# A nanobody against a DUF4325 domain: the edits, one candidate at a time

Our target was a DUF4325 domain-containing protein from a Nitrospirota bacterium, possibly one domain of a longer chain. The binder was a nanobody, a single antibody domain that reaches its target mainly through three variable loops, CDR1, CDR2 and CDR3. Residues are numbered sequentially along each chain shown.

Target: MDVRHITLFDLIGPVCSTAAAGRQINQMVQTLLNEGCSVKLDFHGVRLVTPSFYEAVVQDLYSVFQEDDLHPRFSLMNLPISFPRHPDITPP

Starting binder: QVQLQESGGGLVQAGGSLRLSCAASGSVYGILFMGWYRQAPGKQREFVAISSSKSTDYAGSVKGRFTISRDNAKNTVYLQMNSLEPEDTAVYYCNVLDGSAGYWGQGTQVTVSA

In silico complex, binder last:
Amino acid sequence: MDVRHITLFDLIGPVCSTAAAGRQINQMVQTLLNEGCSVKLDFHGVRLVTPSFYEAVVQDLYSVFQEDDLHPRFSLMNLPISFPRHPDITPP
Amino acid sequence: QVQLQESGGGLVQAGGSLRLSCAASGSVYGILFMGWYRQAPGKQREFVAISSSKSTDYAGSVKGRFTISRDNAKNTVYLQMNSLEPEDTAVYYCNVLDGSAGYWGQGTQVTVSA
Repeated sequence: MDVRHITLFDLIGPVCSTAAAGRQINQMVQTLLNEGCSVKLDFHGVRLVTPSFYEAVVQDLYSVFQEDDLHPRFSLMNLPISFPRHPDITPP
Repeated sequence: QVQLQESGGGLVQAGGSLRLSCAASGSVYGILFMGWYRQAPGKQREFVAISSSKSTDYAGSVKGRFTISRDNAKNTVYLQMNSLEPEDTAVYYCNVLDGSAGYWGQGTQVTVSA
């Protein structure tokens, strides 16, 4: 199992703010998941994540991938403290 | 508004090489990353490679065979594709994040014959 660590600060910088940017990351994530990788999106250094960016990043992941396959293979790390944190946001 | 001009596609035999180019022009605000995606007929668009000032990443299917590079002075990204295989056949799309706005090229066809 290959684990792909994607550092969003290095790609986008301190503000992850638009659905357009989120959709680009979503397509990367889906490709890597379809290849059998696990994906960790690392938000260290990111000061702001908007709901529109977040929703675009995770769009369709929970409907395209089976729950027990996705849960161990996709995670978000180091979300900024200002982003609302709910235990149920992360896929099971 | 940013315009993307892709070039370098074509027909090549398996084992061969191609180099794709994509130049960003127009009202460029500040490019954060540039990259390549591809789509074969009947399949979903998939990630190939991405480059920012601080990082580079590849899809597993192309790692070791493809190399992304940038000429920041020209706002141009390149994809060197070596050891091409028939499964690399697809339309290749340039992708750019400029500020908060995402842009896609019109695509260039790459066909790899057995």

Everything I say about structure and binding here, outcomes included, rests on computed predictions, not measurements.

Let me describe how the starting design sat. The target offered a largely helical face, with a strand at its edge. In CDR1, the binder's L32 lay against the target's I12, and F33 against L11 and Q24. In CDR2, I50 rested on L11 and M28, the side chain of S52 hydrogen-bonded to the backbone of D10, K54 lay along D10, and D57 formed a salt bridge with R4. Y58 used its own backbone to hydrogen-bond to R4.

In CDR3, N95 hydrogen-bonded to Q24, L97 lay against I12 and A21, and the backbone of S100 bonded to T18. The binder's framework helped too: Y37 met Q24 and Q27, E46 and F47 met T31, F47 also covered M28, and G60 and S61 bonded to E35.

Each candidate changed the best design so far, which I'll call the running best. When edits arrived together, their effects were mixed together as well.

## 1. Positions 58 and 100

The edits were Y to E at position 58 and S to L at position 100. In the running best, Y58 held the target's R4 through a backbone hydrogen bond, and S100 held T18 the same way.

Given these two edits, the model would expect binding that is greatly diminished, so the running best stayed put. The predicted complex lost its definition, and no new contacts could be read. Charge alone didn't explain it, since a negative glutamate near a positive arginine should be tolerable.

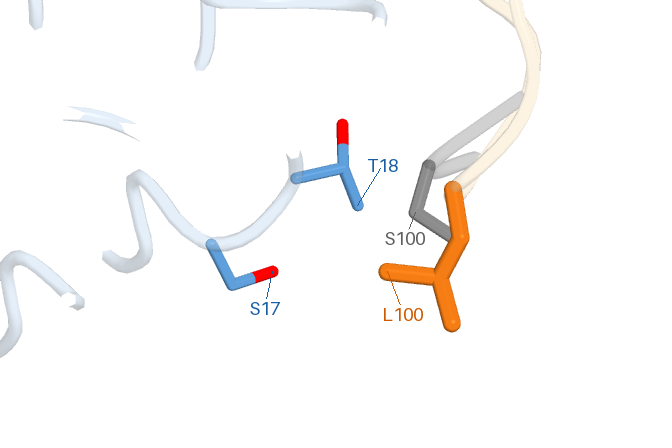
S to L at position 100, shown with the target's S17 and T18; old side chain gray, new one orange, target residues blue. Here and below, any dashes link polar atoms that lie close in one sampled model; the text follows the consensus of the predictions, so the two can differ.

## 2. Positions 50 and 55

Next came I to A at position 50 and S to N at position 55, both in CDR2. I50 rested on the target's L11 and M28, while S55 only grazed D10 and L11.

Note on this pair: predicted binding goes down, and by a lot. The starting design remained the running best. The binder no longer settled in a trustworthy position. A likely contributor was size: alanine offers much less greasy surface to L11 and M28 than isoleucine does.

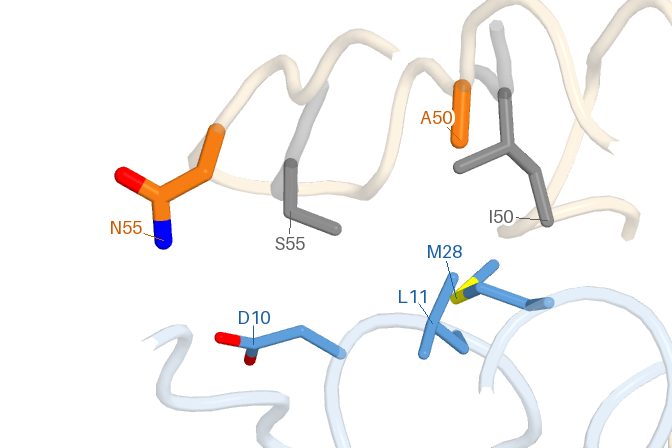
I to A at position 50 and S to N at position 55, with the target's D10, L11 and M28.

## 3. Positions 32 and 58

This candidate carried L to F at position 32 and Y to G at position 58. L32, in CDR1, lay against the target's I12; Y58 made its backbone bond to R4.

After these edits, the predicted affinity for the target is much lower, and the running best was kept. Again the model gave no dependable arrangement to inspect. Phenylalanine is still greasy, though bulkier, whereas glycine removed a whole side chain. That second loss may have mattered, but the pair couldn't be separated.

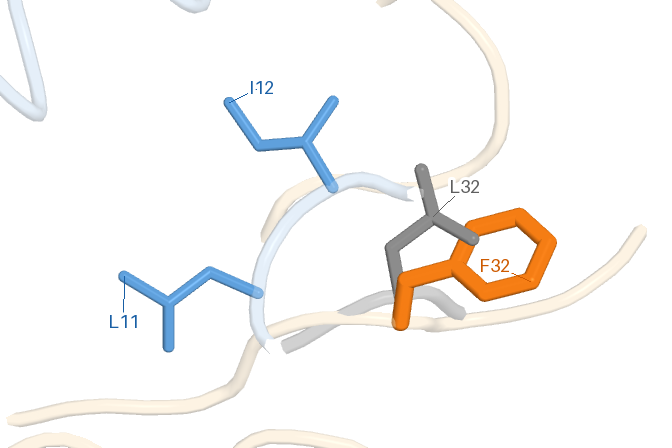
L to F at position 32, laid onto the earlier design's pose, with the target's L11 and I12.

## 4. Positions 50 and 95

Here the edits were I to R at position 50 and N to Y at position 95. I50 covered L11 and M28 on the target. N95, in CDR3, rested on Q24 and hydrogen-bonded to it.

Against the running best, this pair likely loses on predicted binding by a wide margin, so nothing was carried forward. The new side chains had no reliable placement. One plausible reason was that arginine put a positive charge where a greasy side chain had met greasy neighbors.

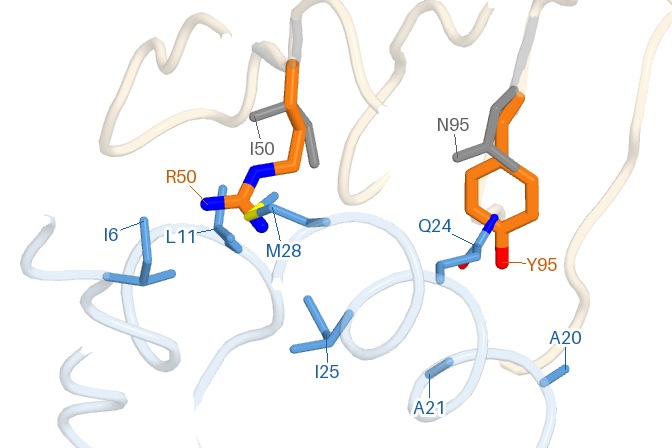
I to R at position 50 and N to Y at position 95, laid onto the earlier design's pose, with the target's I6, L11, A20, A21, Q24, I25 and M28.

## 5. Positions 32, 59, 96 and 100

Four edits came together: L to T at position 32, A to L at position 59, V to I at position 96, and S to R at position 100. L32 lay on the target's I12 and S100 bonded to T18 through its backbone. A59 skimmed R4, T31, L32 and E35, and V96 brushed Q24.

Given this set, the model would expect binding that is far weaker. The running best was unchanged. No usable interface emerged. Threonine is smaller and more polar than leucine, so it may have suited I12 less, but any of the four could have contributed.

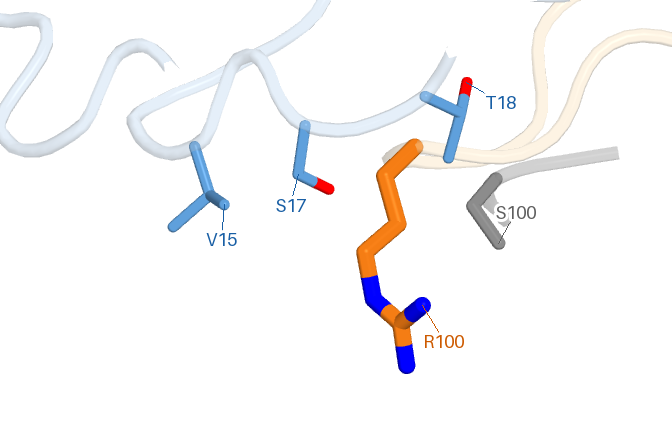
S to R at position 100, with the target's V15, S17 and T18.

## 6. Positions 54 and 57

The CDR2 edits were K to H at position 54 and D to T at position 57. K54 lay along the target's D10, and D57 formed the salt bridge with R4.

Note on these edits: predicted binding goes down, plainly though not drastically. The starting design stayed in place. This time the contacts were readable. H54 still rested on D10, but T57 only skimmed R4 and I6. Elsewhere, I50 lost its contact with L11 and L97 lost I12. Threonine carries no charge, so losing the pairing with R4 probably contributed.

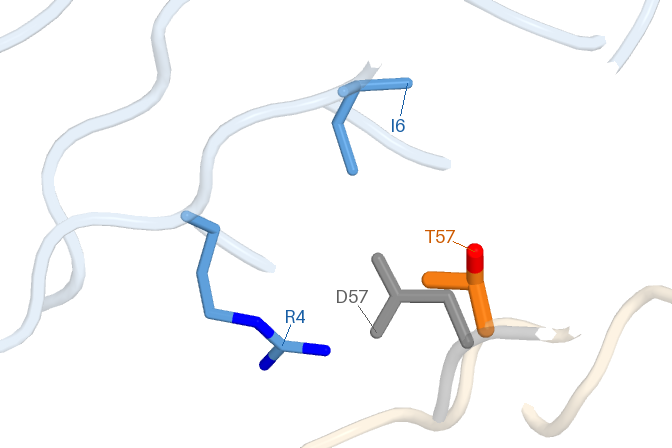
D to T at position 57, with the target's R4 and I6.

## 7. Positions 97, 100, 102 and 103

All four edits fell in CDR3: L to Q at position 97, S to P at position 100, G to A at position 102, and Y to F at position 103. L97 lay on I12 and A21 of the target, and S100 made its backbone bond to T18. G102 grazed A20 and Q24; Y103 grazed Q24.

After this set, the predicted affinity for the target is much lower, and the running best held. The loop's new contacts couldn't be resolved. Polar glutamine was probably a poorer match than leucine for the greasy surface of I12 and A21, though the edits weren't tested apart.

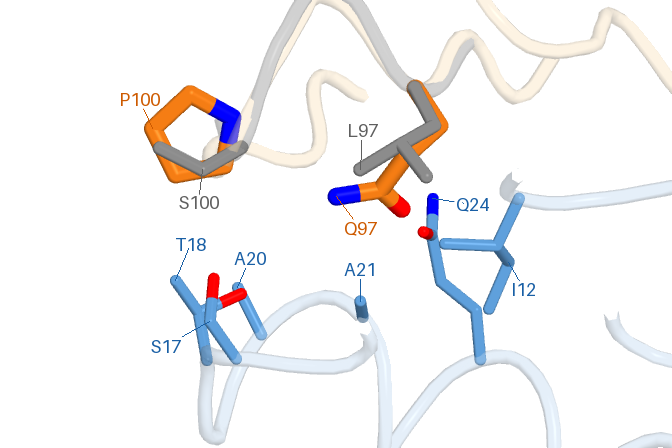
L to Q at position 97 and S to P at position 100, laid onto the earlier design's pose, with the target's I12, S17, T18, A20, A21 and Q24.

## 8. Positions 58 and 95

The edits were Y to G at position 58 and N to F at position 95. Y58 reached R4 through its backbone, and N95 hydrogen-bonded to the target's Q24.

Against the running best, this pair likely loses on predicted binding, and heavily. We kept the earlier design. The prediction offered no clear docking to examine. Phenylalanine's side chain can't form the hydrogen bond that asparagine offered Q24, a reasonable partial explanation.

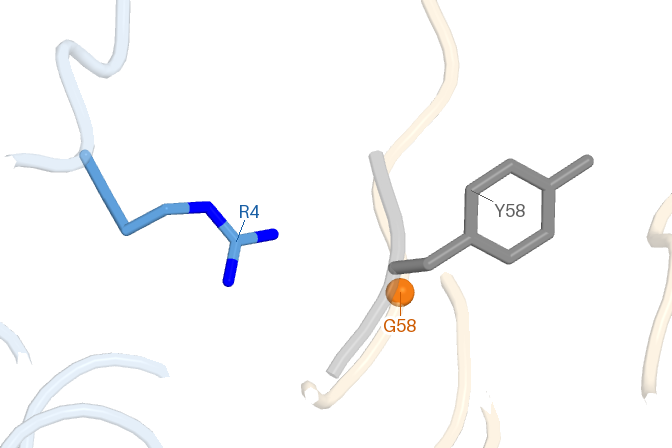
Y to G at position 58, with the target's R4.

## 9. Positions 54, 55, 58 and 97

This set was K to R at position 54, S to D at position 55, Y to Q at position 58, and L to I at position 97. K54 lay along the target's D10, with S55 grazing D10 and L11. Y58 made its backbone bond to R4, and L97 covered I12 and A21.

Given these edits, the model would expect binding that is severely diminished, leaving the running best as it was. No dependable contacts replaced the old ones. The new aspartate came near the target's acidic D10, and like charges repel, so that edit may have hurt.

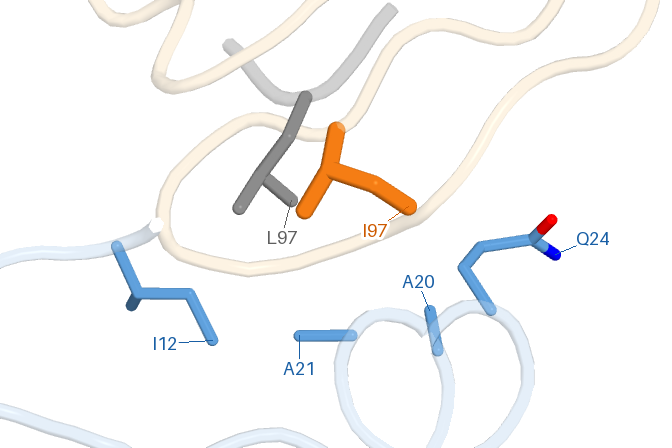
L to I at position 97, with the target's I12, A20, A21 and Q24.

## 10. Positions 32, 55, 57 and 100

Now we had L to N at position 32, S to N at position 55, D to A at position 57, and S to H at position 100. L32 touched the target's I12, S55 skimmed D10 and L11, D57 paired with R4, and S100 bonded to T18 through its backbone.

Note on this set: predicted binding goes down sharply. The starting design was still the running best. The modelled binder had no settled place on the target. Polar asparagine was likely a weaker partner for I12 than leucine, but three other edits came with it.

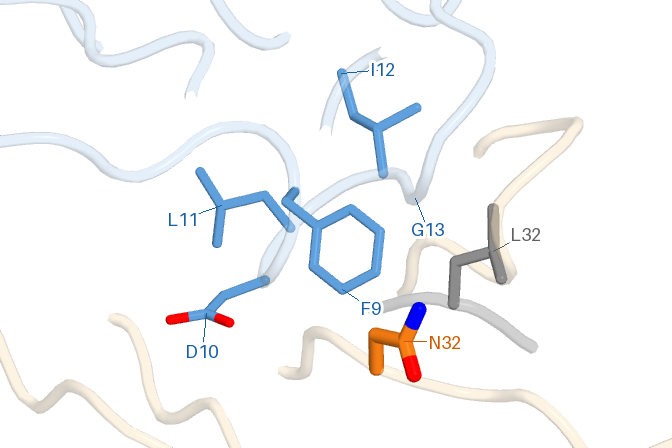
L to N at position 32, with the target's F9, D10, L11, I12 and G13.

## 11. Positions 54, 57, 97 and 103

The edits were K to V at position 54, D to A at position 57, L to M at position 97, and Y to S at position 103. K54 lay beside D10 and D57 paired with R4 on the target; L97 rested on I12 and A21, while Y103 skimmed Q24.

After these edits, the predicted affinity for the target is far lower, so none was retained. The new interface was too uncertain to describe. Valine and alanine removed two charges that had sat beside oppositely charged target residues, a plausible part of the loss.

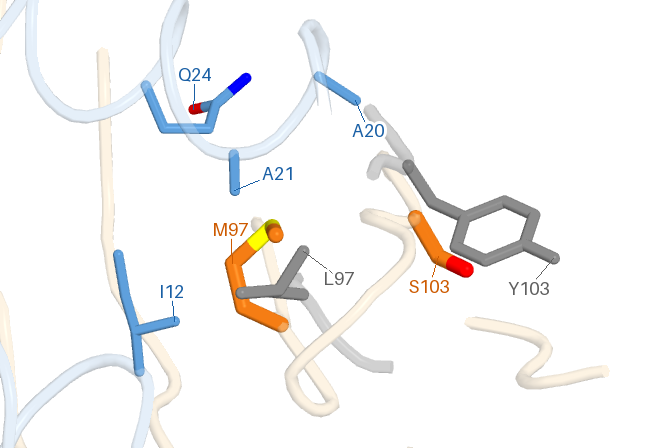
L to M at position 97 and Y to S at position 103, with the target's I12, A20, A21 and Q24.

## 12. Positions 33, 54, 55 and 57

This candidate combined F to I at position 33, K to R at position 54, S to R at position 55, and D to I at position 57. F33 rested on the target's L11 and Q24, K54 lay on D10, S55 grazed D10 and L11, and D57 held R4 by a salt bridge.

Against the running best, this set likely ties on predicted binding. A tie replaced nothing, so we still worked from the starting design. I33 kept L11 but lost Q24. R54 stayed on D10, and R55 formed a new salt bridge with it. I57 gave up R4 and settled against I6, L11 and M28. Meanwhile L32 and L97 lost I12, and K63 no longer sat near the similarly charged R4. Gains and losses may simply have balanced.

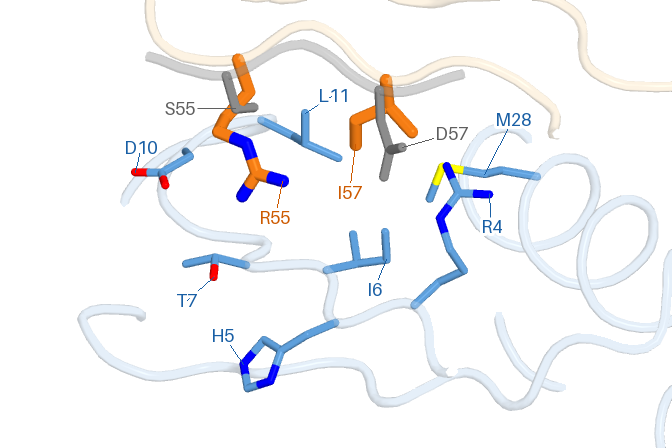
D to I at position 57 and S to R at position 55, with the target's R4, H5, I6, T7, D10, L11 and M28.

## 13. Positions 33, 55, 57 and 102

Here we had F to I at position 33, S to V at position 55, D to I at position 57, and G to S at position 102. The old residues were F33 on L11 and Q24, S55 skimming D10 and L11, D57 paired with R4, and G102 grazing A20 and Q24 of the target.

Given this set, the model would expect binding that is clearly improved. It became the running best, and all four edits were carried forward. I33 now met L11 and I12, V55 rested on D10 and L11, I57 covered I6, L11 and M28, and S102 hydrogen-bonded to Q24. There were costs: Y37 lost its bond to the backbone of Q24, S100 lost its bond to T18, and L97 lost I12. Better greasy contact probably helped, but the edits at 33 and 57 had also been present in the tie, so they didn't account for the gain alone.

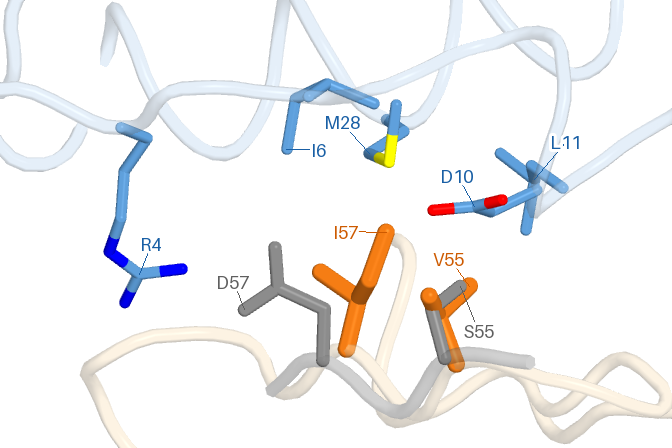
D to I at position 57 and S to V at position 55, with the target's R4, I6, D10, L11 and M28.

## 14. Positions 32, 57, 97 and 100

Working from that new design, the edits were L to F at position 32, I to L at position 57, L to S at position 97, and S to V at position 100. L32 now only brushed the target's L11 and I12, and S100 brushed T18 and A20. I57 lay on I6, L11 and M28, while L97 lay on A20, A21 and Q24.

Note on this set: predicted binding goes down by a large amount, and the running best was retained. No reliable replacement contacts appeared. Serine is smaller and more polar than leucine, so it may have covered the two alanines poorly.

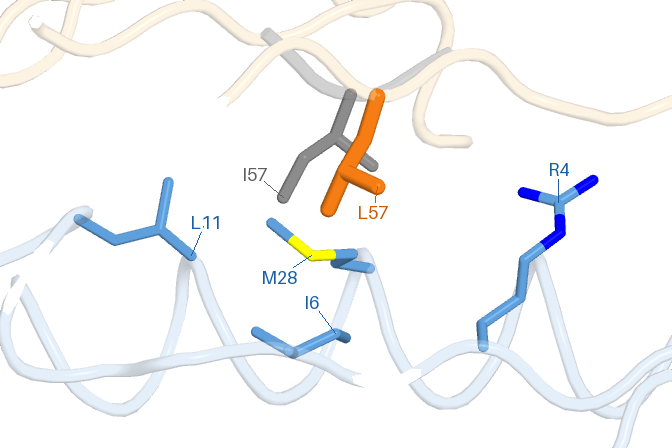
I to L at position 57, with the target's R4, I6, L11 and M28.

## 15. Positions 59 and 97

The edits were A to Y at position 59 and L to Y at position 97. A59 skimmed R4, T31 and E35 on the target, and L97 rested on A20, A21 and Q24.

After this pair, the predicted affinity for the target is much lower. The running best remained the same. The model couldn't place the binder convincingly. Tyrosine is far larger than alanine, so crowding at position 59 was one possible reason.

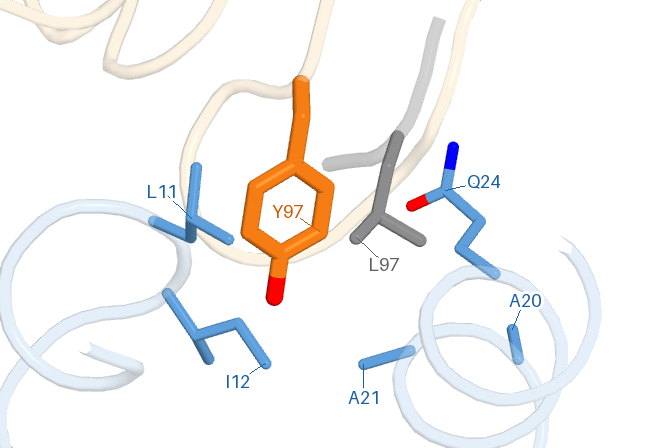
L to Y at position 97, with the target's L11, I12, A20, A21 and Q24.

## 16. Positions 59, 95, 99 and 100

This set was A to Y at position 59, N to G at position 95, G to D at position 99, and S to P at position 100. A59 skimmed the target's R4, T31 and E35; N95 hydrogen-bonded to Q24; G99 brushed T18, and S100 brushed T18 and A20.

Against the running best, this set likely loses on predicted binding by a large margin, so it went no further. The binding arrangement was again indistinct. Glycine has no side chain with which to replace asparagine's hydrogen bond to Q24, which may have contributed.

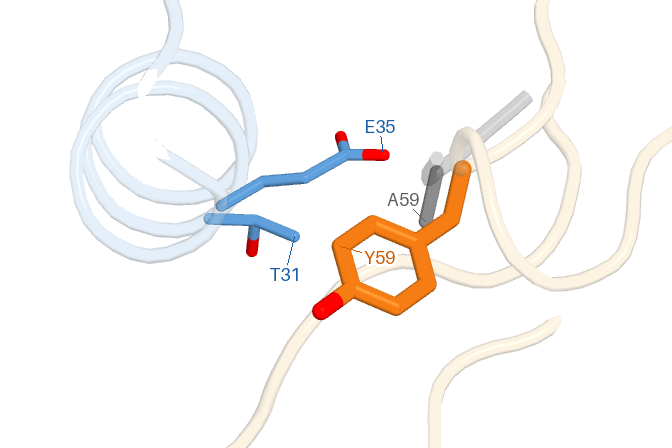
A to Y at position 59, with the target's T31 and E35.

## 17. Positions 55 and 102

The edits were V to P at position 55 and S to V at position 102. V55 rested on the target's D10 and L11, and S102 hydrogen-bonded to Q24.

Given these edits, the model would expect binding that is much diminished. We kept the running best. Yet the contacts were readable: P55 still met D10 and L11, while V102 exchanged Q24 for A20 and A21. Y37 regained its bond to the backbone of Q24, K54 formed a salt bridge with D10, and L97 regained I12 but lost A21. I33 also lost I12. These mixed changes didn't explain so large a drop.

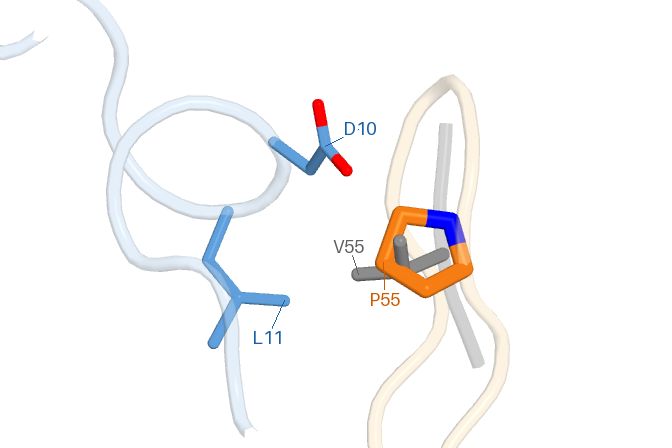
V to P at position 55, with the target's D10 and L11.

## 18. Positions 54 and 100

This candidate had K to R at position 54 and S to K at position 100. K54 lay along the target's D10, and S100 only brushed T18 and A20.

Note on this pair: predicted binding goes up, by a plain margin. Both edits were carried forward in a new running best. R54 stayed on D10, and K100 still merely brushed T18 and A20. Arginine preserved the positive charge beside acidic D10, but the contacts themselves didn't explain the improvement or show which edit drove it.

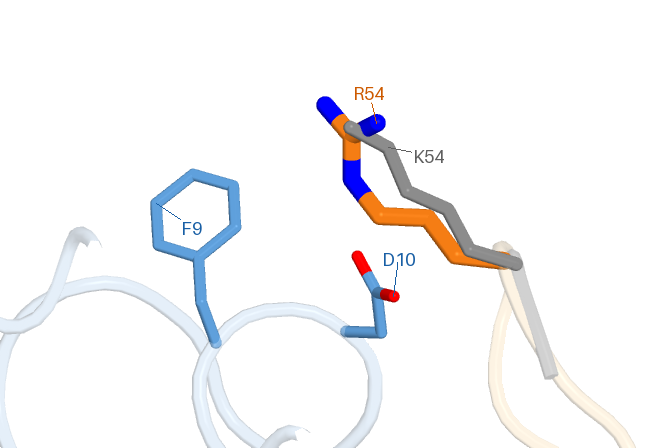
K to R at position 54, with the target's F9 and D10.

## 19. Positions 52 and 101

The edits were S to T at position 52 and A to G at position 101. S52 rested on the target's L11 and hydrogen-bonded through its side chain to the backbone of D10. A101 skimmed A20.

After this pair, the predicted affinity for the target is lower, a plain loss, and the running best stood. T52 kept both of the old contacts, and G101 still skimmed A20. I33 lost its contact with I12, but that alone was thin evidence for the cause.

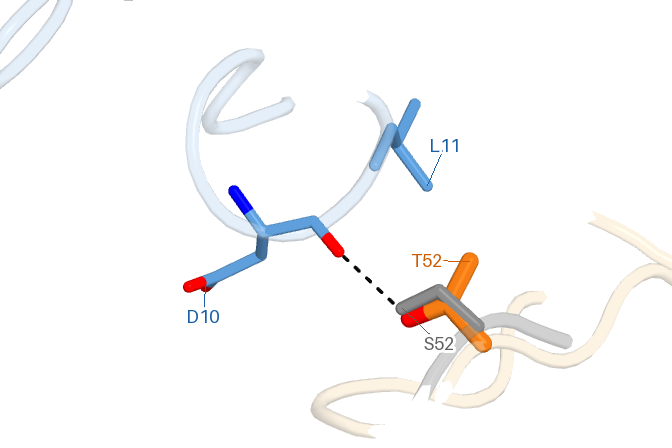
S to T at position 52, with the target's D10 and L11.

## The design we ended with

The overall best was the candidate with arginine at 54 and lysine at 100, built on the earlier gains at 33, 55, 57 and 102. Its predicted binding was far better than the starting design's.

Final binder: QVQLQESGGGLVQAGGSLRLSCAASGSVYGILIMGWYRQAPGKQREFVAISSSRVTIYAGSVKGRFTISRDNAKNTVYLQMNSLEPEDTAVYYCNVLDGKASYWGQGTQVTVSA

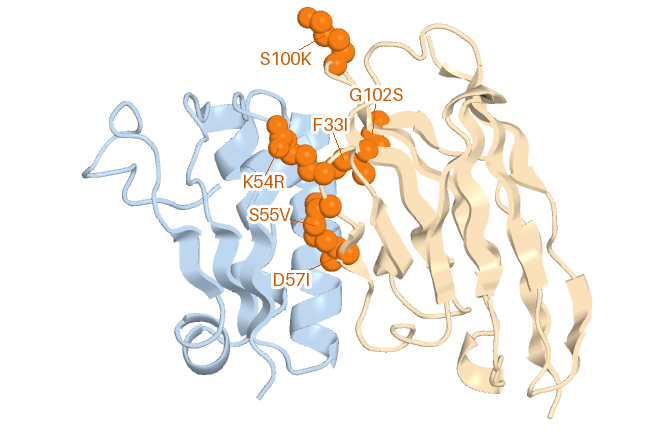
The whole final complex, with the target pale blue, the binder pale orange, and the side chains that differ from the start as orange spheres.

## What this target wanted from a binder

The predictions favored a greasy center. Isoleucine at 50 met L11, and replacements by alanine or arginine came with large losses. Isoleucine at 57 covered I6, L11 and M28; threonine, alanine and leucine there all appeared in losing sets. Isoleucine at 33 and valine at 55 belonged to the improved design, although neither was tested alone. Leucine at 97 covered A20, A21 and Q24, and every substitute, greasy or polar, arrived in a set that lost heavily. Leucine at 32 was likewise best left alone.

Around that center, polarity needed placing with care. The predictions favored a positive side chain at 54, beside D10, and cautioned against aspartate at 55, near the same acid. They favored asparagine at 95 for its hydrogen bond to Q24, and serine at 52 for its bond to the backbone of D10. Serine at 102 also looked favorable. Lysine at 100 was part of a gain, but arginine there was part of a large loss, so positive charge alone was no rule.

Tyrosine at 58 and a small residue at 59 were the safer choices, since their replacements came only in losing combinations. Framework residues Y37, E46, F47, G60 and S61 supported the final interface, with F47 and E46 meeting T31 and the backbones of G60 and S61 holding E35. They were never edited, so keeping them was a cautious choice, not a tested one.